Fitting a nanobody to a Microgenomates N-acetyltransferase domain

This site posed a mixed chemical problem: a partner had to cover hydrophobic side chains between strands and helices while satisfying exposed backbone groups and accommodating nearby charges. The target was an N-acetyltransferase domain-containing protein from the Microgenomates group.

Target sequence: MTSFESFKKQILDLLGELITEVNIKSKQPAKTSKGRKEQEKRFDELMKRADVQIFVAEEENRLLGVADLFILPLIRRGYYQGYLEDLVVTAGMRGKGIGSKLLSAIKTYCKDHNISVMKLNSGVYFPEAHRCYEKHGGVFTEKLFRFDL

Starting nanobody: QVQLQESGGGLVQAGGSLRLSCAASEHNFYNFLMGWFRQAPGKEREFVAAIDRVDGSTYYADSVKGRFTISRDNAKRTQYLQMSSLKPEDTAVYYCAASLSISNSVPPSEFDYWGQGTQVTVSS

Folding the sequences together gives this model.
């Protein structure tokens, strides 16, 4: 198995771990996620984009965390905005600074690529993640509205 | 995936200097650690130097400390190895390498991508 095939499998496993925890805590219907085959298709599509950057934390071939940053051009200001879709650290490795290292890497990437603002929405299900964002200068500024279509 | 291309190798007299460059192609995974390894004929590939792209921390093999300096230009996706006070023992093929993950360890197994190598020859 190539390093990239191993990473793909482990990223999807980490995201599945997160989905399971969210469903249990939120008591929302379990039908909100597509199956593994569709997730693999979305991953393959993502890897063809020029406006996505993936950040992984790995130790001895084991992924401990993952984040994905989407890059949005904003016409009105002439700059790029980053949107952090996922930031996940595997259970059992939380509280060890992995989330902070991933967030620091994302901020460094943004500075190096003239991305003036990075935003994220809810999808962070642990108070530790909120503290991590705040420690790195994150502030709450906006409400998120969801339309189920 | 990442493609790494070394340049700057060549022949130099002992005591001299060379600067190696390594350019990385664009790709979807962020490279946390970039580094250099070298391999002399009949020997195993050995670590030379590495730099963390996030915090700028540098790591050196004992054999090169004080003589070699690694640096980066993240905007150009390029890293540099400034080699000074070169010795015949520094003669080797030098390989650029990159890691996709955060790690404080520098064994070859921690690096996911490798360049093709550039020859450095230090004459007596």
């Amino acid at each position: 198995m190539t390093s990239f095939e191993s990473f793909k499998k482990q990223i999807l496993d980490l995201l599945g771990e997160l989905i399971t925890e969210v469903n249990i805590k939120s008591k929302q219907p379990a039908k909100t996620s597509k199956g593994r085959k569709e997730q693999e298709k979305r991953f393959d599509e993502l890897m063809k984009r020029a406006d996505v950057q993936i950040f992984v934390a790995e130790e001895e071939n084991r992924l401990l965390g993952v984040a994905d940053l989407f890059i949005l051009p904003l016409i009105r200001r002439g700059y790029y905005q980053g949107y952090l879709e996922d930031l996940v650290v595997t259970a059992g490795m939380r509280g060890k600074g992995i989330g902070s290292k991933l967030l620091s890497a994302i901020k460094t990437y943004c500075k190096d690529h003239n991305i003036s603002v990075m935003k994220l929405n809810s999808g962070v299900y642990f108070p530790e993640a909120h503290r991590c964002y705040e420690k790195h200068g994150g502030v709450f500024t906006e409400k998120l509205f969801r339309f189920d279509l | 995936q990442v493609q790494l291309q070394e340049s700057g190798g060549g022949l130099v007299q002992a005591g001299g200097s060379l600067r190696l460059s390594c350019a990385a192609s664009e790709h979807n995974f962020y490279n946390f650690l970039m580094g250099w390894f070298r391999q002399a004929p009949g020997k195993e590939r050995e670590f030379v130097a590495a730099i963390d792209r996030v915090d700028g921390s540098t790591y050196y093999a004992d054999s090169v400390k004080g003589r070699f300096t690694i640096s980066r230009d993240n905007a150009k996706r390029t890293q540099y190895l400034q080699m000074s006070s070169l010795k015949p023992e520094d003669t080797a093929v030098y390989y650029c390498a990159a890691s996709l993950s955060i790690s404080n360890s520098v064994p070859p197994s921690e690096f996911d991508y490798w360049g093709q190598g550039t020859q450095v020859t230090v004459s007596s």

All structures and binding effects here were computed predictions, and none was measured. Numbering runs sequentially along each chain, without an antibody scheme. Every substitution was in the nanobody, and each variant was built on and compared with the baseline, the best design up to that point.

The first variant combined Phe29 to Tyr, Tyr30 to Ser and Glu110 to Leu. In CDR1, Phe29 had sat against target Phe4, Phe7, Ile11, Met47, Ile54 and Val56, and Tyr30 against target Phe55, Ala105 and Tyr109. Glu110 in CDR3 had only grazed target Glu60. Predicted binding was weaker, and no reliable pose emerged. Burying a hydroxyl at 29 or losing the ring at 30 could have been responsible.

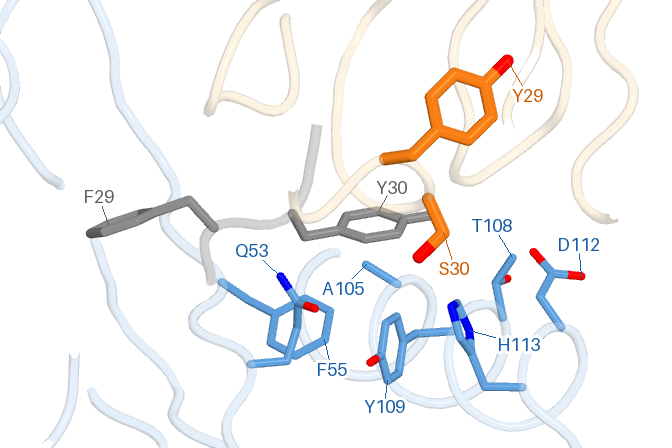
Tyr30 to Ser and Phe29 to Tyr, overlaid on the earlier pose near target Gln53, Phe55 and Tyr109, with old side chains gray, new ones orange and target residues blue. Here and below, any dashes link polar atoms that lie close in one sampled model; the text counts only contacts that most of the models share.

Next came Asn28 to Trp with Ser101 to Asn. Asn28 in CDR1 had touched target Met47 and hydrogen-bonded to the backbone of target Arg49 and Val52, while Ser101 in CDR3 had bonded to the backbone of target Glu58. The predicted effect was negative, and the nanobody's placement became uncertain. A bulky indole probably could not reproduce the small amide's bonds, though either substitution may have contributed.

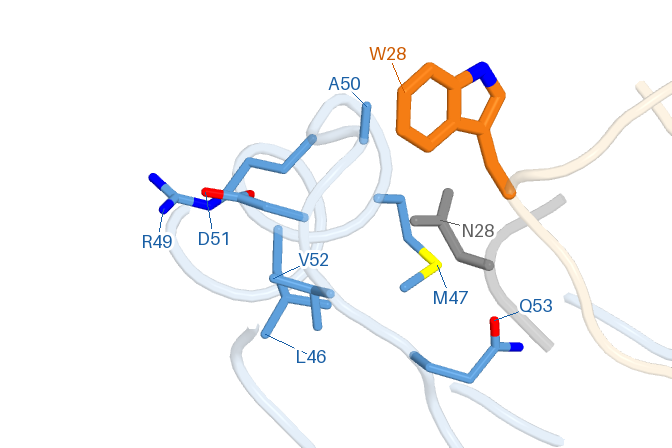
Asn28 to Trp, overlaid on the earlier pose near target Met47, Arg49 and Val52.

Phe32 to Trp was paired with Pro107 to Ser. Phe32 in CDR1 had rested on target Val56 and Ala105, whereas Pro107 in CDR3 had no stable contact. Predicted binding was improved, and both substitutions entered the baseline. Trp32 kept those contacts, reached target Lys101 and Leu102, and hydrogen-bonded to the target's Val56 backbone. Ser107 remained unengaged, so the indole's larger face and NH donor offered a plausible explanation, although the pair was not separated.

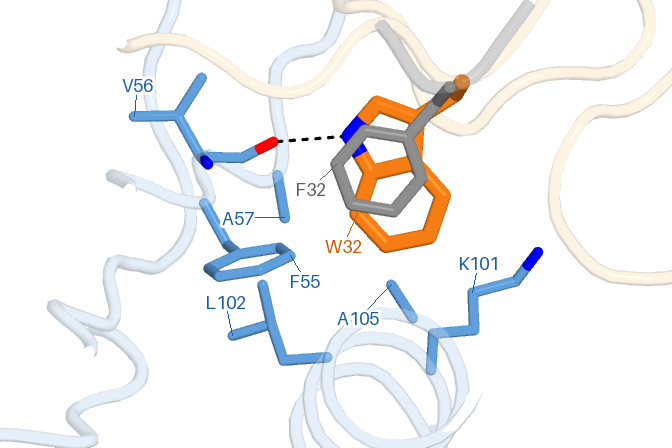
Phe32 to Trp beside target Val56, Lys101, Leu102 and Ala105.

Another variant combined Glu26 to His, Phe29 to Tyr and Tyr30 to Val, all in CDR1. Glu26 had brushed target Ala50, Phe29 had contacted target Ile11, Met47, Ile54 and Val56, and Tyr30 had covered the target's Phe55 patch. The predicted loss was large, with no trustworthy pose. Disturbing both aromatic contacts was the likely cause.

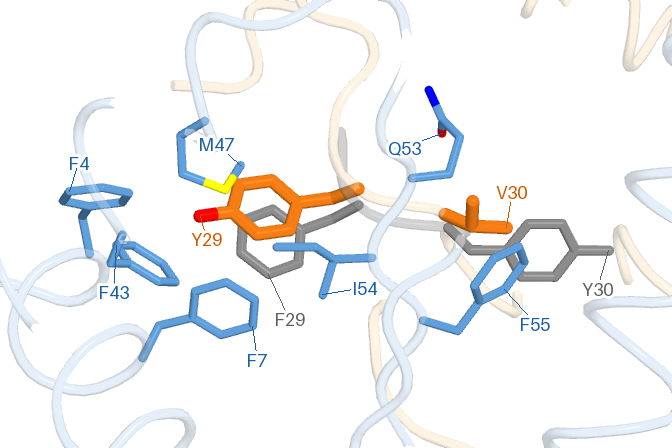
Phe29 to Tyr and Tyr30 to Val near target Phe7, Met47, Ile54 and Phe55.

Asp112 to Pro removed a CDR3 carboxylate that had sat near target Glu58, also negative. Predicted binding was essentially unchanged, and the baseline stayed. Proline made no lasting contact, suggesting that relieving the repulsion was not enough by itself.

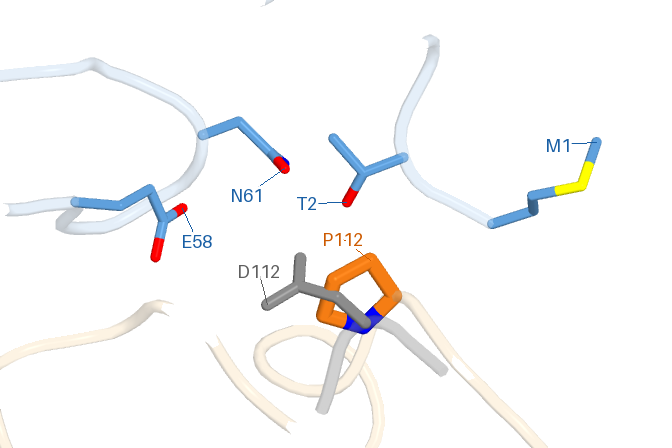
Asp112 to Pro near target Met1, Thr2 and Glu58.

Leu100 to Tyr came with Ile102 to Arg. In CDR3, Leu100 had lain against target Phe7 and Val56, and Ile102 against target Ala57 and Lys101, with both making backbone hydrogen bonds to target Glu58. Predicted binding was much weaker, and the complex was poorly defined. Tyrosine may have crowded the strand, while arginine may have been repelled by target Lys101.

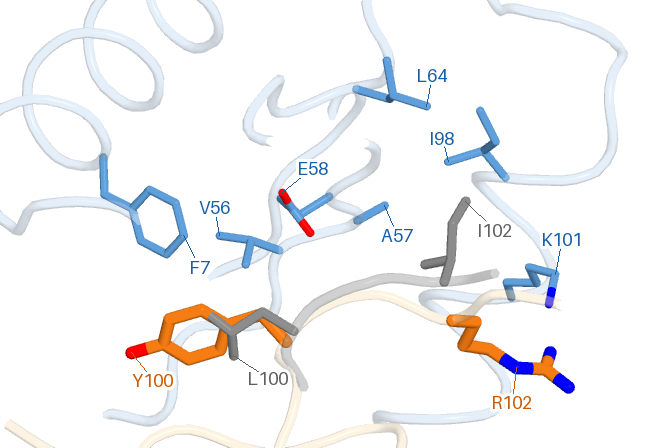
Leu100 to Tyr and Ile102 to Arg, overlaid on the earlier pose near target Phe7, Glu58 and Lys101.

Asp112 to Glu lengthened the acidic side chain beside target Glu58. It was predicted to be harmless but offered no gain and was not kept. The like charges remained close, so presumably little had changed.

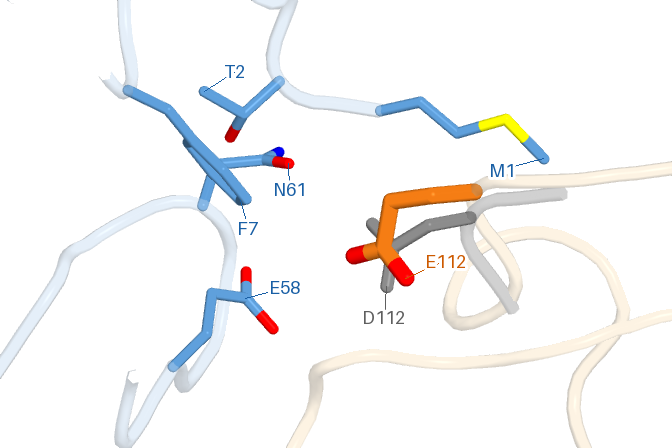
Asp112 to Glu near target Phe7 and Glu58.

Tyr30 to Pro replaced a residue that had paired its backbone with target Ile54 and laid its ring on target Phe55, Ala105 and Tyr109. Predicted binding was sharply reduced, with no dependable placement. Proline lacks both an aromatic ring and a backbone NH, so it probably compromised packing and strand pairing together.

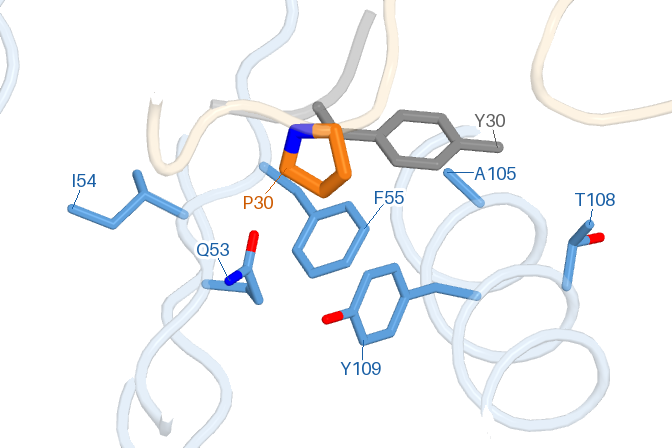
Tyr30 to Pro near target Ile54, Phe55 and Tyr109.

Val54 to Leu, Leu100 to Asp and Ile102 to Asn were tried together. Val54 in CDR2 had touched target Ser104 and Ala105, and the CDR3 pair had covered target Phe7, Val56, Ala57 and Lys101. The predicted effect was strongly negative, and the pose was unresolved. Polar groups on that largely nonpolar surface would be costly to desolvate, though the larger residue at 54 could also have mattered.

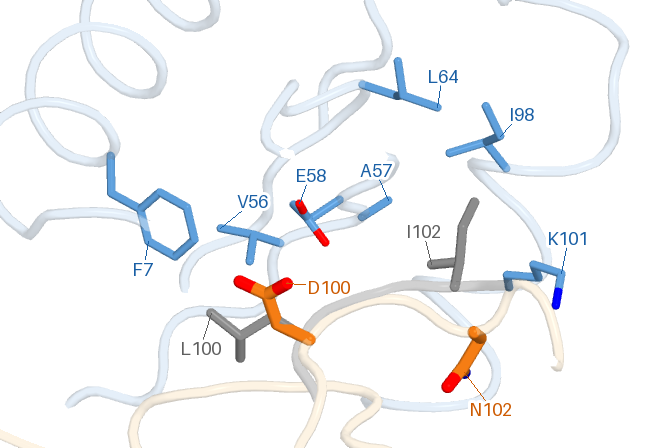
Ile102 to Asn and Leu100 to Asp, overlaid on the earlier pose near target Phe7, Val56 and Ala57.

Arg53 to Trp changed a CDR2 residue that had only skimmed target Thr108 and His113. This was predicted to be harmful. Tryptophan made just a glancing contact with target Thr108, and the nanobody's Val54 lost its contact with target Ser104. The ring may have shifted the loop without finding packing of its own.

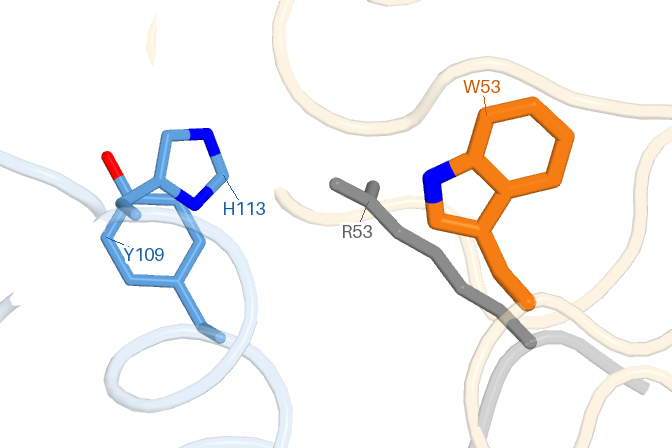
Arg53 to Trp near target Tyr109 and His113.

Phe29 to Ile altered the side chain nestled among target Ile11, Met47, Ile54 and Val56. Predicted binding was reduced, and the nanobody could not be placed with confidence. Hydrophobicity alone was apparently insufficient, perhaps because branched isoleucine lacks the ring's reach and flat shape.

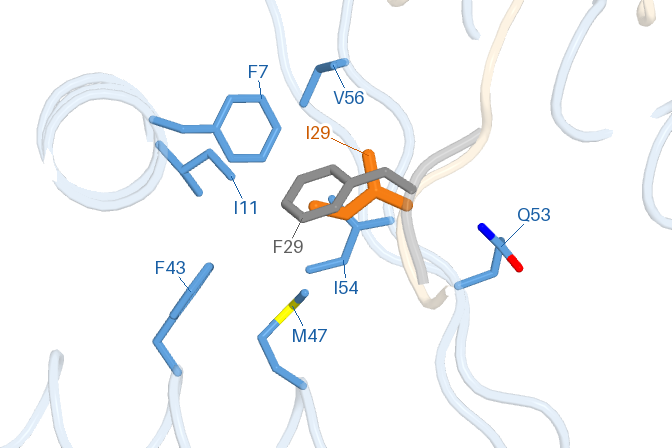
Phe29 to Ile among target Ile11, Met47, Ile54 and Val56.

Phe29 to Lys, Ser101 to Pro and Ile102 to Val followed a more conservative variant, Leu100 to Val with Ile102 to Val. In that conservative pair, the old residues had flanked the target strand at Val56 and Ala57, reaching target Phe7 and Lys101. Shortening both gave a large predicted loss and no settled pose. Valine may have been too short to maintain the packing around the backbone bonds to target Glu58.

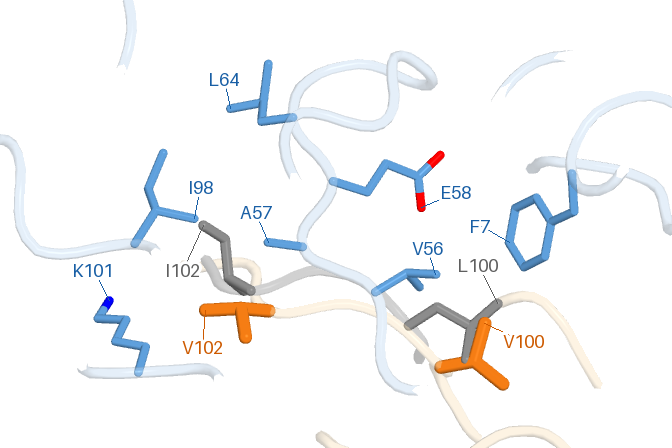
Ile102 to Val and Leu100 to Val near target Val56, Ala57 and Glu58.

In the variant with Phe29 to Lys, Ser101 to Pro and Ile102 to Val, the old residues had engaged the target's hydrophobic cluster around Met47 and its backbone at Glu58. Predicted binding was far weaker, with no clear docking geometry. A buried charge, a constrained CDR3 backbone and a shorter side chain were all possible causes.

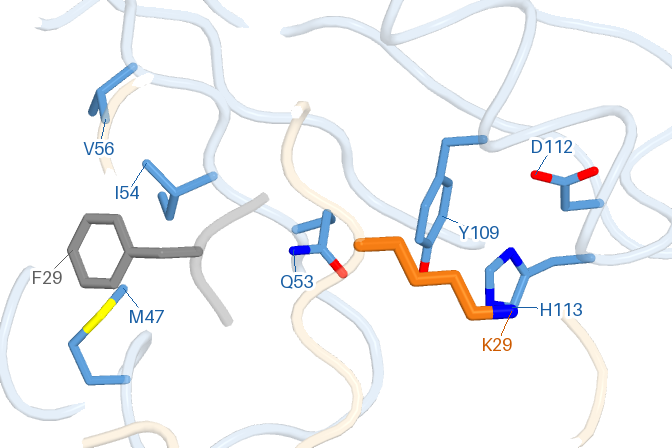
Phe29 to Lys, overlaid on the earlier pose with target Met47, Ile54 and Val56.

Asp112 to His again replaced the nanobody's carboxylate near target Glu58. Predicted binding was stronger, and this became the baseline. His112 lay against target Phe7 and Glu58, and the nanobody's Trp114 picked up target Met1. Since proline had also removed the charge without benefit, the added packing seemed the better explanation.

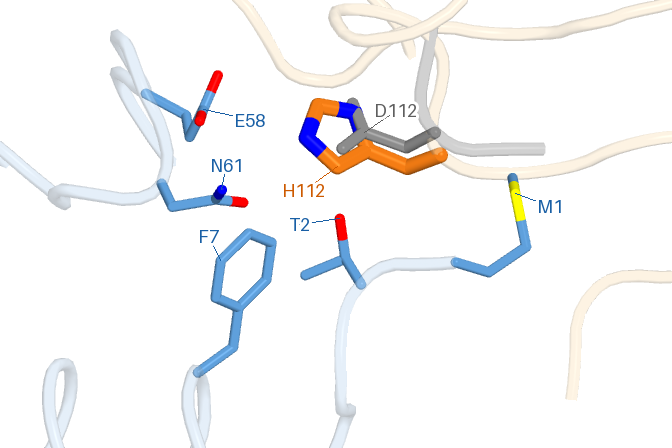
Asp112 to His near target Met1, Phe7 and Glu58.

Tyr30 to Phe, Asn31 to Pro and Glu110 to Asp were then combined. Tyr30 had contacted target Ile54, Phe55, Ala105 and Tyr109, Asn31 had no consistent partner, and Glu110 had sat near the like charge of target Glu58. The result was a predicted gain, and all three were carried forward. Phe30 kept the tyrosine's contacts, while Pro31 and Asp110 made no steady ones. Elsewhere, the nanobody's Arg53 formed a salt bridge with target Asp112, its framework Arg77 touched and hydrogen-bonded to target His113, and its Trp114 left target Met1. A stiffer CDR1 or reduced repulsion might have helped, but no single substitution could be credited.

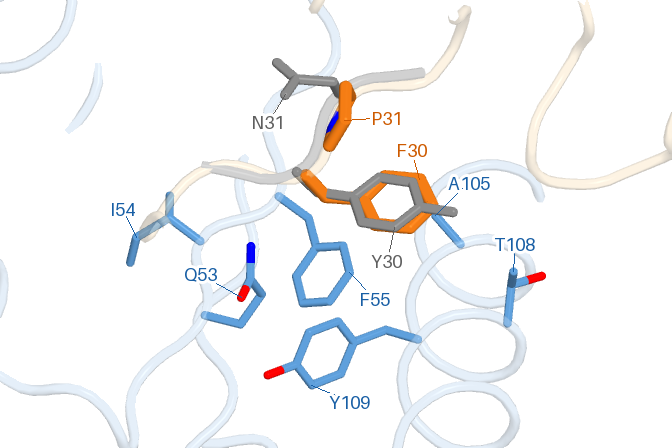
Tyr30 to Phe and Asn31 to Pro near target Phe55, Ala105 and Tyr109.

Trp32 to Phe was joined by Val54 to Gly. Trp32 had bonded to the target's Val56 backbone and contacted its Lys101, Leu102 and Ala105, while Val54 had covered target Ser104 and Ala105. Predicted binding was greatly reduced. Phe32 retained only target Ala105, and Gly54 scarcely reached target Thr108. The nanobody's Asn28 and Arg77 lost hydrogen bonds, although its Phe29 and Ile102 gained packing. Shrinking both residues probably loosened the fit against the helix.

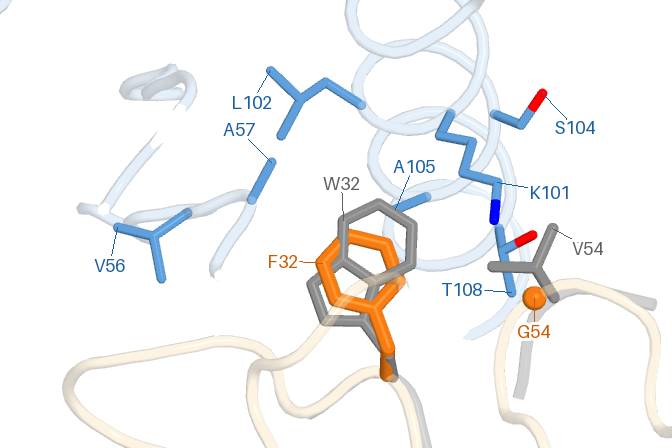
Trp32 to Phe and Val54 to Gly near target Val56, Ser104 and Ala105.

Phe30 to His, Trp32 to Phe and Arg53 to Gly changed the rings that had shared target Ala105 and the arginine paired with target Asp112. The combination was predicted to be very harmful. His30 kept target Phe55 and Tyr109 and bonded to target Gln53, but lost target Ala105 and the pairing with target Ile54. Phe32 still packed against the helix without bonding to the strand, and Gly53 formed no salt bridge. The nanobody's Asn28 and Arg77 also lost contacts. A new salt bridge from its Asp52 to target Lys101 and extra packing by its Ile102 apparently could not compensate.

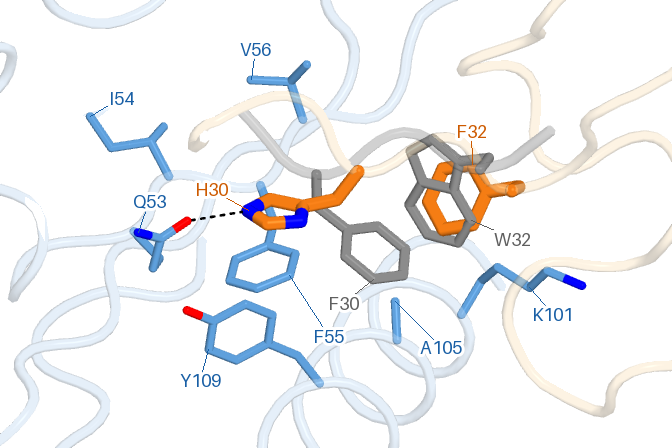
Phe30 to His and Trp32 to Phe near target Gln53, Phe55, Val56 and Tyr109.

The best design overall carried Tyr30 to Phe, Asn31 to Pro, Phe32 to Trp, Pro107 to Ser, Glu110 to Asp and Asp112 to His. Its predicted binding was far stronger than the starting nanobody's, with moderate confidence in the modelled interface.

Final nanobody: QVQLQESGGGLVQAGGSLRLSCAASEHNFFPWLMGWFRQAPGKEREFVAAIDRVDGSTYYADSVKGRFTISRDNAKRTQYLQMSSLKPEDTAVYYCAASLSISNSVSPSDFHYWGQGTQVTVSS

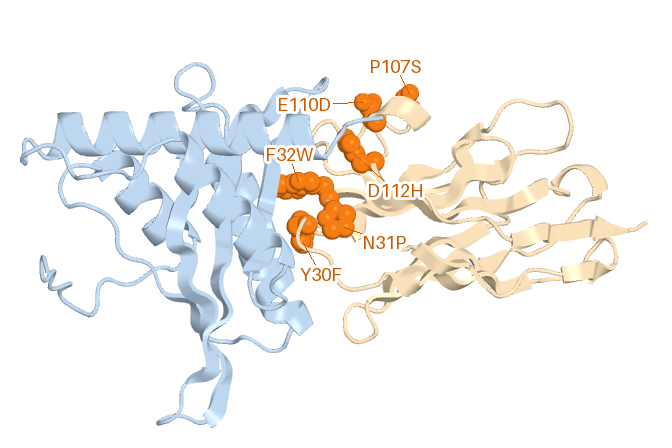
The whole final complex, with the target pale blue, the nanobody pale orange and side chains that differ from the start as orange spheres.

The predictions favored a binder that hydrogen-bonded to the target's backbone at Ile54, Val56 and Glu58 and surrounded those bonds with well-fitted nonpolar side chains. In CDR1, that meant a small amide at 28, phenylalanine at 29, phenylalanine or tyrosine at 30 and tryptophan at 32. In CDR3, it meant Leu100 and Ile102 flanking a small polar Ser101. The nanobody's Val54 covered the target helix, while its Arg53, Asn74 and Arg77 engaged target Asp112 and His113. Histidine was favored at nanobody position 112, although its packing did not persist among the final contacts.

The predictions disfavored proline at 30, isoleucine at 29 and tryptophan at 53. They also went against variants that shrank the hydrophobic contact residues or made them polar or charged, though most of that evidence came from combined substitutions.